# Reshaping a nanobody against an archaeal DUF5611 protein

The starting design was a nanobody modelled against a DUF5611 domain-containing protein from Archaea, with all three CDRs and part of its framework at the interface. Structures and binding changes alike came from computational prediction, and none was measured.

Target sequence: MRLYDFKRGHKKTLDDIASIMEELFGEVRSEEGRLIASYGALEKIEVWLEGSKMAVETTSKRVDNATAQDTLKRWNEFLFCVTGYTAKERKKKMSKT

Starting nanobody, numbered sequentially along the chain: QVQLQESGGGLVQAGGSLRLSCAASGSIFSVIMMGWYRQAPGKEREFVAGIIRRRVTNYADSVKGRFTISRDNDTVYLQMNSLKPEDTAVYYCAAYQPSPGNGGEIIVYWGQGTQVTVSS

A model of the two together, with the target as the first chain:
Amino acid sequence: MRLYDFKRGHKKTLDDIASIMEELFGEVRSEEGRLIASYGALEKIEVWLEGSKMAVETTSKRVDNATAQDTLKRWNEFLFCVTGYTAKERKKKMSKT
Amino acid sequence: QVQLQESGGGLVQAGGSLRLSCAASGSIFSVIMMGWYRQAPGKEREFVAGIIRRRVTNYADSVKGRFTISRDNDTVYLQMNSLKPEDTAVYYCAAYQPSPGNGGEIIVYWGQGTQVTVSS
Repeated sequence: MRLYDFKRGHKKTLDDIASIMEELFGEVRSEEGRLIASYGALEKIEVWLEGSKMAVETTSKRVDNATAQDTLKRWNEFLFCVTGYTAKERKKKMSKT
Repeated sequence: QVQLQESGGGLVQAGGSLRLSCAASGSIFSVIMMGWYRQAPGKEREFVAGIIRRRVTNYADSVKGRFTISRDNDTVYLQMNSLKPEDTAVYYCAAYQPSPGNGGEIIVYWGQGTQVTVSS
């Protein structure tokens, strides 16, 4: 499980996140307060809210290199669109702990 | 490589409306998001509204129900209704584009800003 902070002013509801997941990953279903999708190398993407943070759980499968690169690109787009932090900004935040 | 030009700012009385425009030009390859930010004197720049690709919109809580973002090709608009003195700020357009040829690192481009002043 990974927890992601929202950048100031970028807080999202679960419904907001569902719309973003649908745009980027395709079909999204909701089960017991969790959003569930799949995309590329990510066999299962589970997303929910824990307090003021987005919680994420993923399961991966083996794929070819082109699919893996596309998956990483789409994943970074998702995290940015939801949280407002780029991958570079997230890495910088983590290295300060 | 991407240039953003805002227009539509100005002075308006509380309760009034303004429509901001932002035209993107240059080497537009694959813009994932366009949006509006604002900065009031002595405050940090804050998110106002964004549109992902062409249709998925998100708003800051302080503007929900009053502001509407829309996009037509490479131009993004912000319709601002029921304006309040606390909406007074410089409004900046932003565009977010994945870098070509690397793992989708997002590059942000900013406009010069347009002043919105809401008098009481």

The nanobody's Met33 (CDR1), Tyr96 and Ile106 (CDR3) gathered around Phe80 on a target helix, while Ile32 and Pro98 met target Glu77 and Lys73, respectively. In CDR2, Ile52 and Val56 covered target Ile20, and Arg55 formed a salt bridge with target Glu23. Framework Tyr37 and Phe47 lay against the target's His10 loop.

Each round made substitutions in the reference, the best nanobody so far, and was judged against it.

## Round 1

Ile52 to Val, Val56 to Thr and Pro98 to Ser together left predicted affinity about the same. Val52 kept target Cys81 but traded Ile20 for Glu23. The new hydroxyls both found partners, Thr56 hydrogen-bonding to target Glu23 and Ser98 to target Glu77. Gains and losses may have cancelled, and the starting design remained the reference.

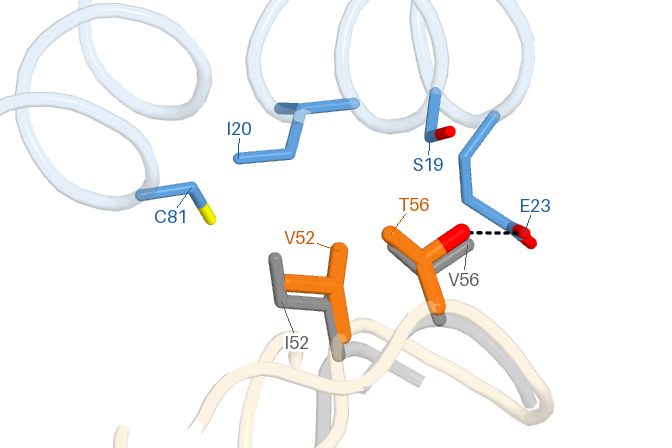
Val56 to Thr and Ile52 to Val near Ser19, Ile20, Glu23 and Cys81, with old side chains gray, new ones orange and target residues blue. Here and below, any dashes link polar atoms that lie close in one sampled model; the discussion ignores those that don't recur across predictions.

## Round 2

With Arg53 to Gly, Gly103 to Pro and Gly104 to Glu, the modelled interaction got stronger. The pose shifted, and CDR2 no longer held a positive charge at position 53 near target Arg74. In CDR3, Pro103 kept the backbone hydrogen bond to target Asn76 and laid its ring against Leu72 and Lys73. Glu104 reached target Asn76 and formed a salt bridge with Lys91. Less repulsion, a stiffer loop and the new charge pair could each have helped. All three substitutions entered the reference.

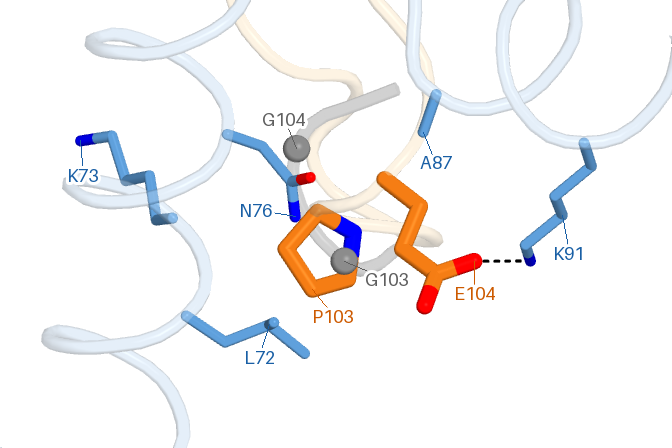
Gly103 to Pro and Gly104 to Glu beside target Leu72, Lys73, Asn76, Ala87 and Lys91.

## Round 3

Arg55 to Asn and Pro103 to Leu decreased predicted affinity. Position 55 only grazed target Ser19 either way. Leu103 retained target Lys73 and the backbone bond to Asn76 but lost Leu72. Proline may suit this stretch of helix better, although its effect was not isolated. The reference stood.

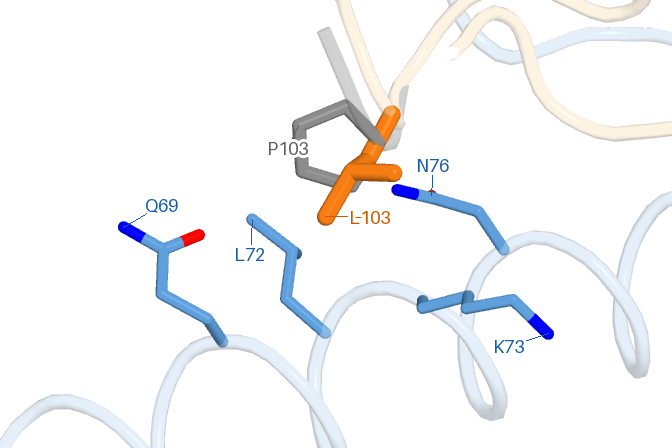
Pro103 to Leu near target Gln69, Leu72, Lys73 and Asn76.

## Round 4

Ile52 to Val, now alone, increased predicted affinity. Valine met the same target residues, Ile20 and Cys81, with one carbon fewer. Nearby, the nanobody's Asn58 gained contact with target His10 and hydrogen bonds to Lys12 and the Lys11 backbone. The smaller side chain perhaps let CDR2 settle better against that loop in this pose. Val52 was carried forward.

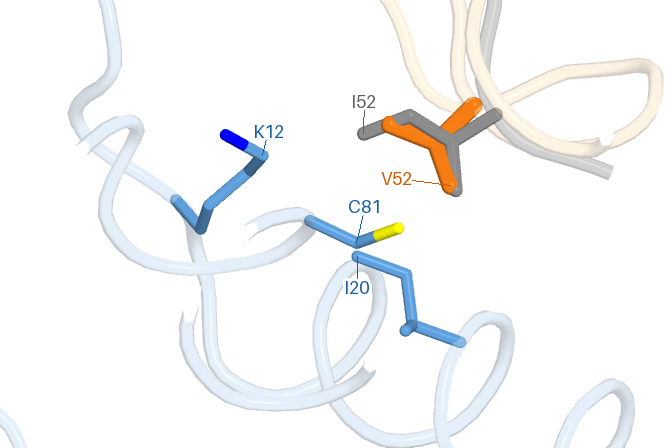
Ile52 to Val among target Lys12, Ile20 and Cys81.

## Round 5

The modelled interaction became much weaker with Tyr59 to Ser and Pro98 to Ile. Ile98 added target Asn76 to its contacts with Lys73 and Glu77, putting more hydrocarbon against polar residues. Ser59 lost tyrosine's marginal contact with target Gly9, and neighbouring Asn58 exchanged its bonds to target Lys11 and Lys12 for one to the Gly9 backbone. Either site could have been responsible, and neither substitution was kept.

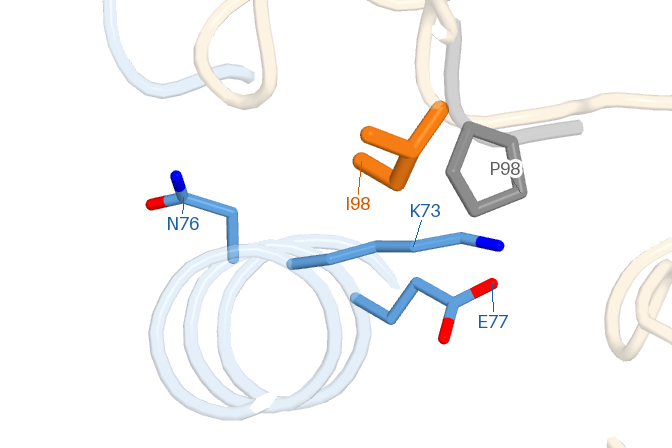
Pro98 to Ile against target Lys73, Asn76 and Glu77.

## Round 6

Gly53 to Asp with Ile106 to Leu sharply decreased predicted affinity. The nanobody could no longer be placed reliably, so there were no new contacts to interpret. In the reference, which was retained, Gly53 lay near target Glu23, which might repel an aspartate, and Ile106 rested on target Phe80 and Thr86, where different branching might fit poorly.

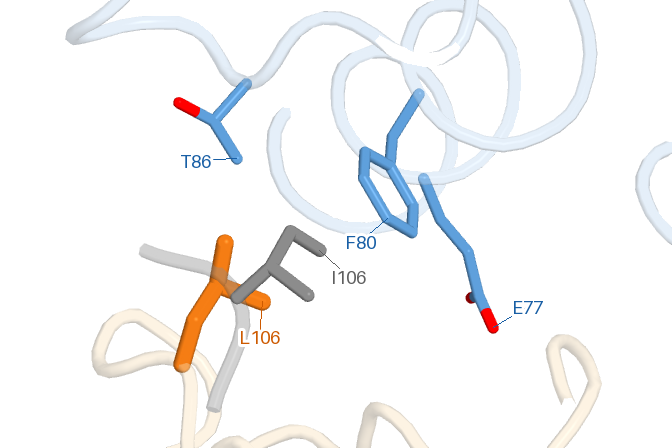
Ile106 to Leu, with the variant laid onto the reference pose, near target Glu77, Phe80 and Thr86.

## Round 7

Ile32 to Val made little difference to predicted affinity. The shorter CDR1 side chain kept target Leu24 but let go of Glu23 and Glu77, suggesting that those contacts contributed little at this stage. Asn58 again switched from target Lys11 and Lys12 to the Gly9 backbone, so that switch alone probably did not explain round 5. The reference kept Ile32.

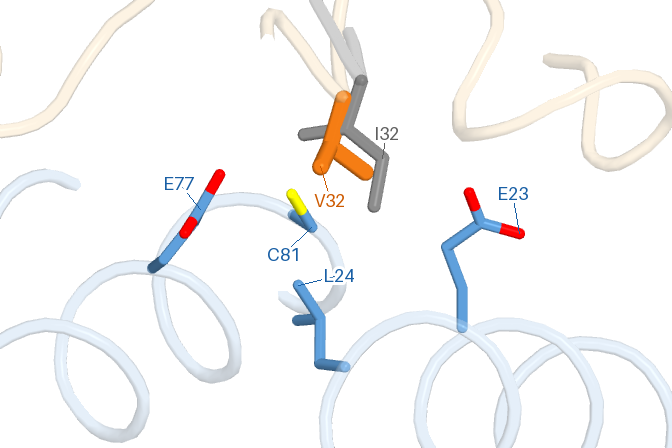
Ile32 to Val near target Glu23, Leu24, Glu77 and Cys81.

## Round 8

Tyr96 to Phe and Pro98 to Ser strengthened the modelled interaction. Phe96 stayed against target Phe80, without a hydroxyl to accommodate. Ser98 preserved the contacts with target Lys73 and Glu77 and hydrogen-bonded to the latter. The nanobody's Ile32 also moved from target Glu23 and Leu24 onto Phe80. That bond had appeared in round 1 without a net gain, so serine cannot take sole credit. The pair joined the reference.

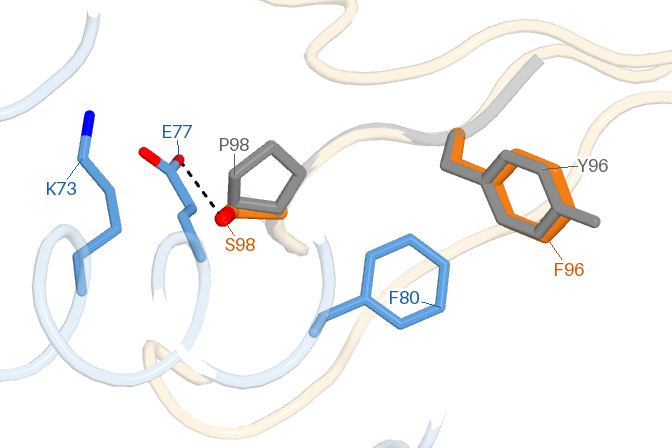
Pro98 to Ser and Tyr96 to Phe beside target Lys73, Glu77 and Phe80.

## Round 9

Predicted affinity decreased steeply with Val56 to Thr. Valine had touched target Lys12, Asp16 and Ile20; threonine lost Lys12, and the adjacent Arg55 lost a hydrogen bond to target Ser19. The two side chains have nearly the same shape, so the likely cost was a hydroxyl beside Ile20 without the Glu23 partner it had found in round 1. Val56 stayed.

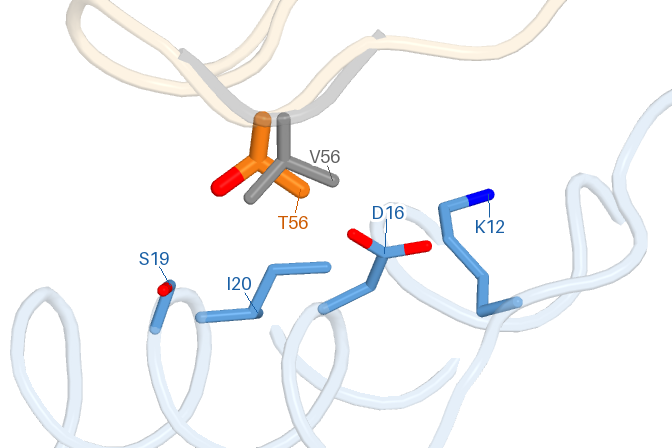
Val56 to Thr among target Lys12, Asp16, Ser19 and Ile20.

## Round 10

Combining Met33 to Leu with Val56 to Thr made the modelled interaction far weaker. Leu33 touched target Cys81 as well as Phe80, but its neighbour Ile32 came off Phe80. Thr56 kept all of valine's partners this time, yet Arg55 again lost target Ser19. Keeping the Lys12 contact was evidently not enough, and the reference was unchanged.

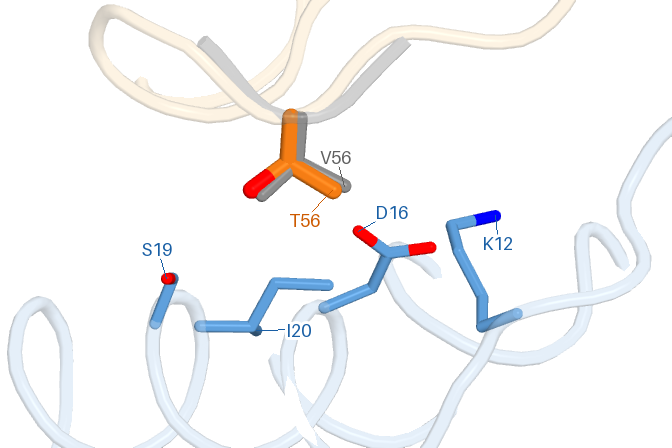
Val56 to Thr, in the double variant, near target Lys12, Asp16, Ser19 and Ile20.

## Round 11

Met33 to Leu, Val56 to Thr and Gly101 to Asn brought a large decrease in predicted affinity. Position 101 in CDR3 had no consistent target contact before or after. Leu33 again added target Cys81, Thr56 lost target Ile20, and Ile32 slid from target Glu77 and Phe80 to Glu23 and Leu24. Asparagine offered no apparent compensation, and the variant was dropped.

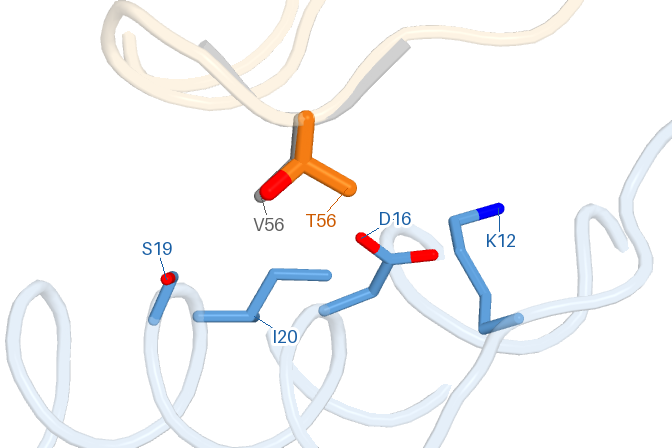
Val56 to Thr, in the triple variant, near target Lys12, Asp16, Ser19 and Ile20.

## Round 12

Ile32 to Val together with Met33 to Leu greatly weakened the modelled interaction. Both CDR1 residues touched target Cys81, but Val32 gave up Glu77 and Phe80 for Leu24. Farther away, the nanobody's Phe47 and Asn58 lost target His10. Since Val32 had been tolerated in an earlier reference, Leu33 was the likelier cause. Neither was adopted.

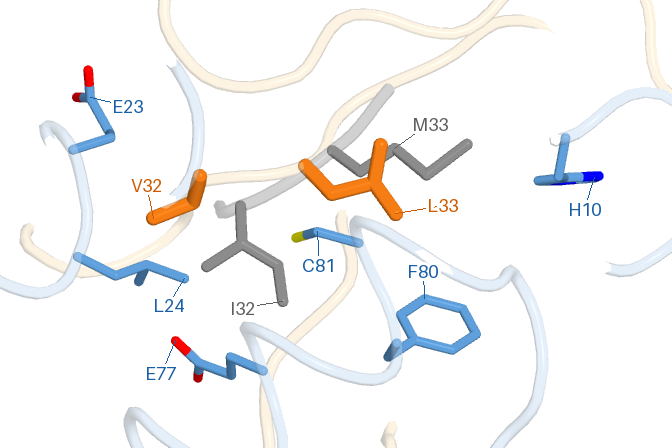
Ile32 to Val and Met33 to Leu with target His10, Glu23, Leu24, Glu77, Phe80 and Cys81.

## Round 13

Val52 to Ile and Val56 to Ile lowered predicted affinity. Ile52 still met target Ile20 and Cys81, while Ile56 exchanged target Lys12 for Ser19, and Arg55 lost its bond to that serine. Both substitutions were nonpolar, so extra bulk was the probable problem. Undoing round 4 might alone account for the result. The reference kept both valines.

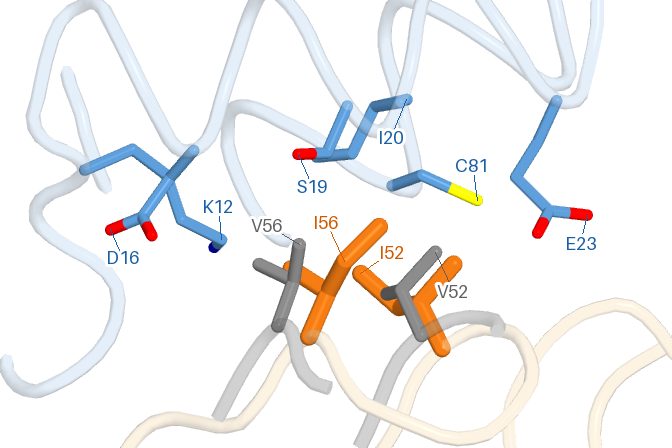
Val56 to Ile and Val52 to Ile near target Lys12, Asp16, Ser19, Ile20, Glu23 and Cys81.

## Round 14

After Tyr59 to His, the modelled interaction was essentially unchanged. Either ring only brushed target Gly9, consistent with a peripheral CDR2 position that can accept another aromatic residue. Tyr59 was retained.

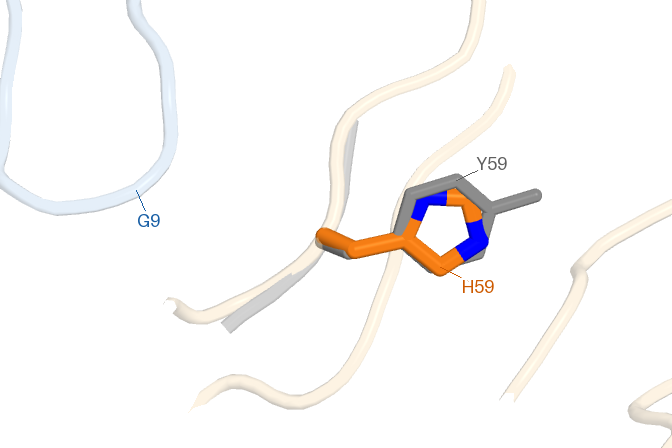
Tyr59 to His near target Gly9.

## Round 15

Asn58 to Ser, Tyr59 to His and Ser98 to Lys decreased predicted affinity substantially. Ser58 hydrogen-bonded to target Lys12 but no longer reached His10, and His59 remained peripheral. Lys98 formed a salt bridge with target Glu77 but lost Lys73, a like charge, while Glu104 came away from target Leu72 and Asn76. Histidine alone had been neutral, which pointed to position 58, position 98 or both. The reference held.

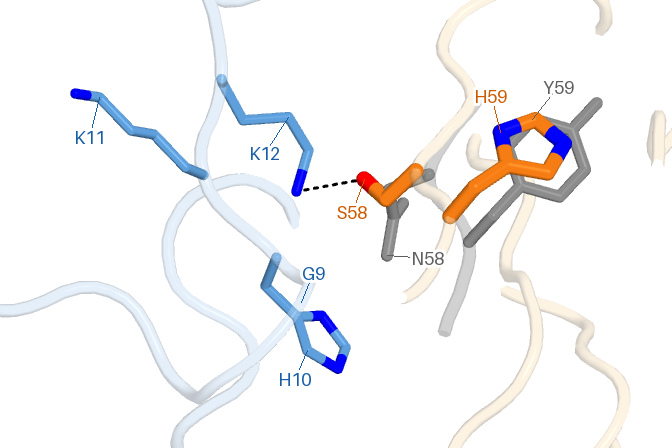
Asn58 to Ser and Tyr59 to His beside target Gly9, His10, Lys11 and Lys12.

## Round 16

With Phe96 to Ile, Ser98 to Asp and Ile106 to Arg, the modelled interaction got much weaker. No trustworthy binding geometry emerged. Judging from the reference, the substitutions removed an aromatic partner of target Phe80, introduced a charge beside that ring, and put a carboxylate next to target Glu77. Any of these could have been disruptive, and none was kept.

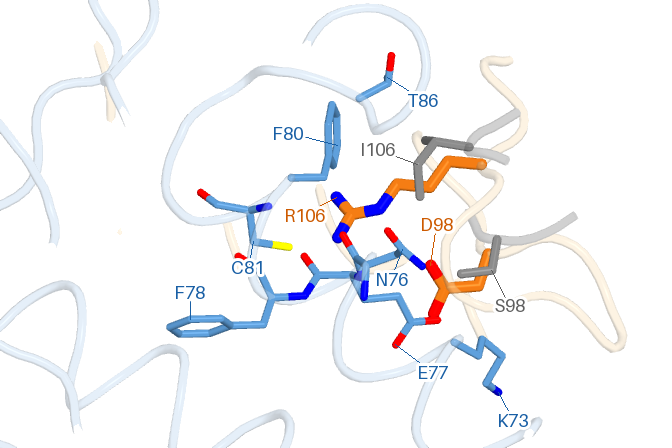
Ser98 to Asp and Ile106 to Arg, with the variant laid onto the reference pose, near target Lys73, Asn76, Glu77, Phe80 and Thr86.

## Round 17

Met33 to Leu by itself caused a large decrease in predicted affinity. Leucine kept target Phe80 and added Cys81, but Ile32 abandoned target Glu77, Phe80 and Cys81 for Glu23 and Leu24. Flexible, unbranched methionine probably shares this surface with Ile32 more easily than branched leucine can, which also fits rounds 10 to 12. Met33 stayed.

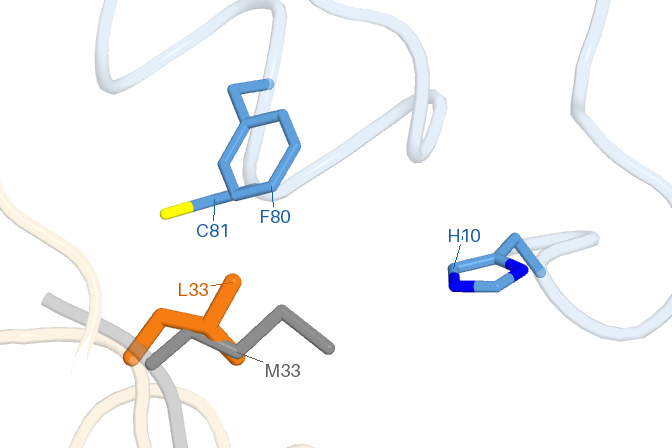
Met33 to Leu near target His10, Phe80 and Cys81.

## The final design

The best design overall was the reference from round 8, carrying Ile52 to Val, Arg53 to Gly, Tyr96 to Phe, Pro98 to Ser, Gly103 to Pro and Gly104 to Glu. Its predicted affinity was far higher than at the start, and its interface was modelled with confidence.

Final nanobody: QVQLQESGGGLVQAGGSLRLSCAASGSIFSVIMMGWYRQAPGKEREFVAGIVGRRVTNYADSVKGRFTISRDNDTVYLQMNSLKPEDTAVYYCAAFQSSPGNPEEIIVYWGQGTQVTVSS

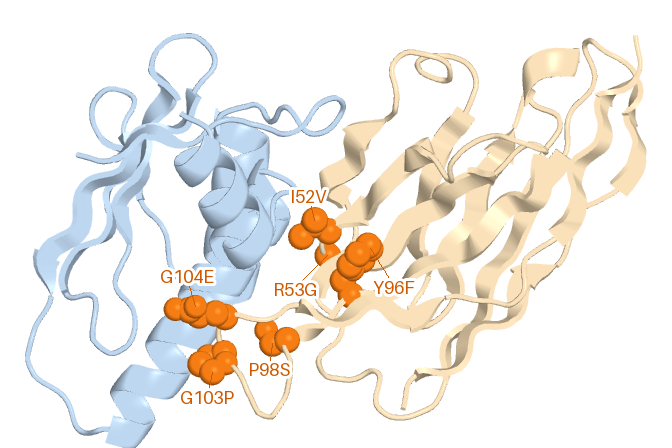
The whole final complex, with the target pale blue, the nanobody pale orange and side chains differing from the start as orange spheres.

## What this target wants

The predictions favor a nonpolar cluster around target Phe80, supplied by the nanobody's Ile32, Met33, Phe96 and Ile106, and compact valines at 52 and 56 over target Ile20. Along the Phe80 helix, the preferred combination has a small hydrogen-bond donor at 98 for target Glu77, proline at 103 against Leu72 and Lys73, and an acid at 104 for Lys91, with glycine at 53 in CDR2. These arrived in groups, so their individual contributions remain uncertain. At the edges, Phe47 and Asn58 meet the target's His10 loop, and Arg55 bonds to target Ser19.

In the final pose, the predictions argue most clearly against leucine at 33 and threonine at 56. More tentatively, they disfavor extra bulk over target Ile20, bulky or charged residues at 98, and replacing Ile106. They favor side chains that fit without displacing their neighbours, even when an alternative offers an extra contact or a salt bridge.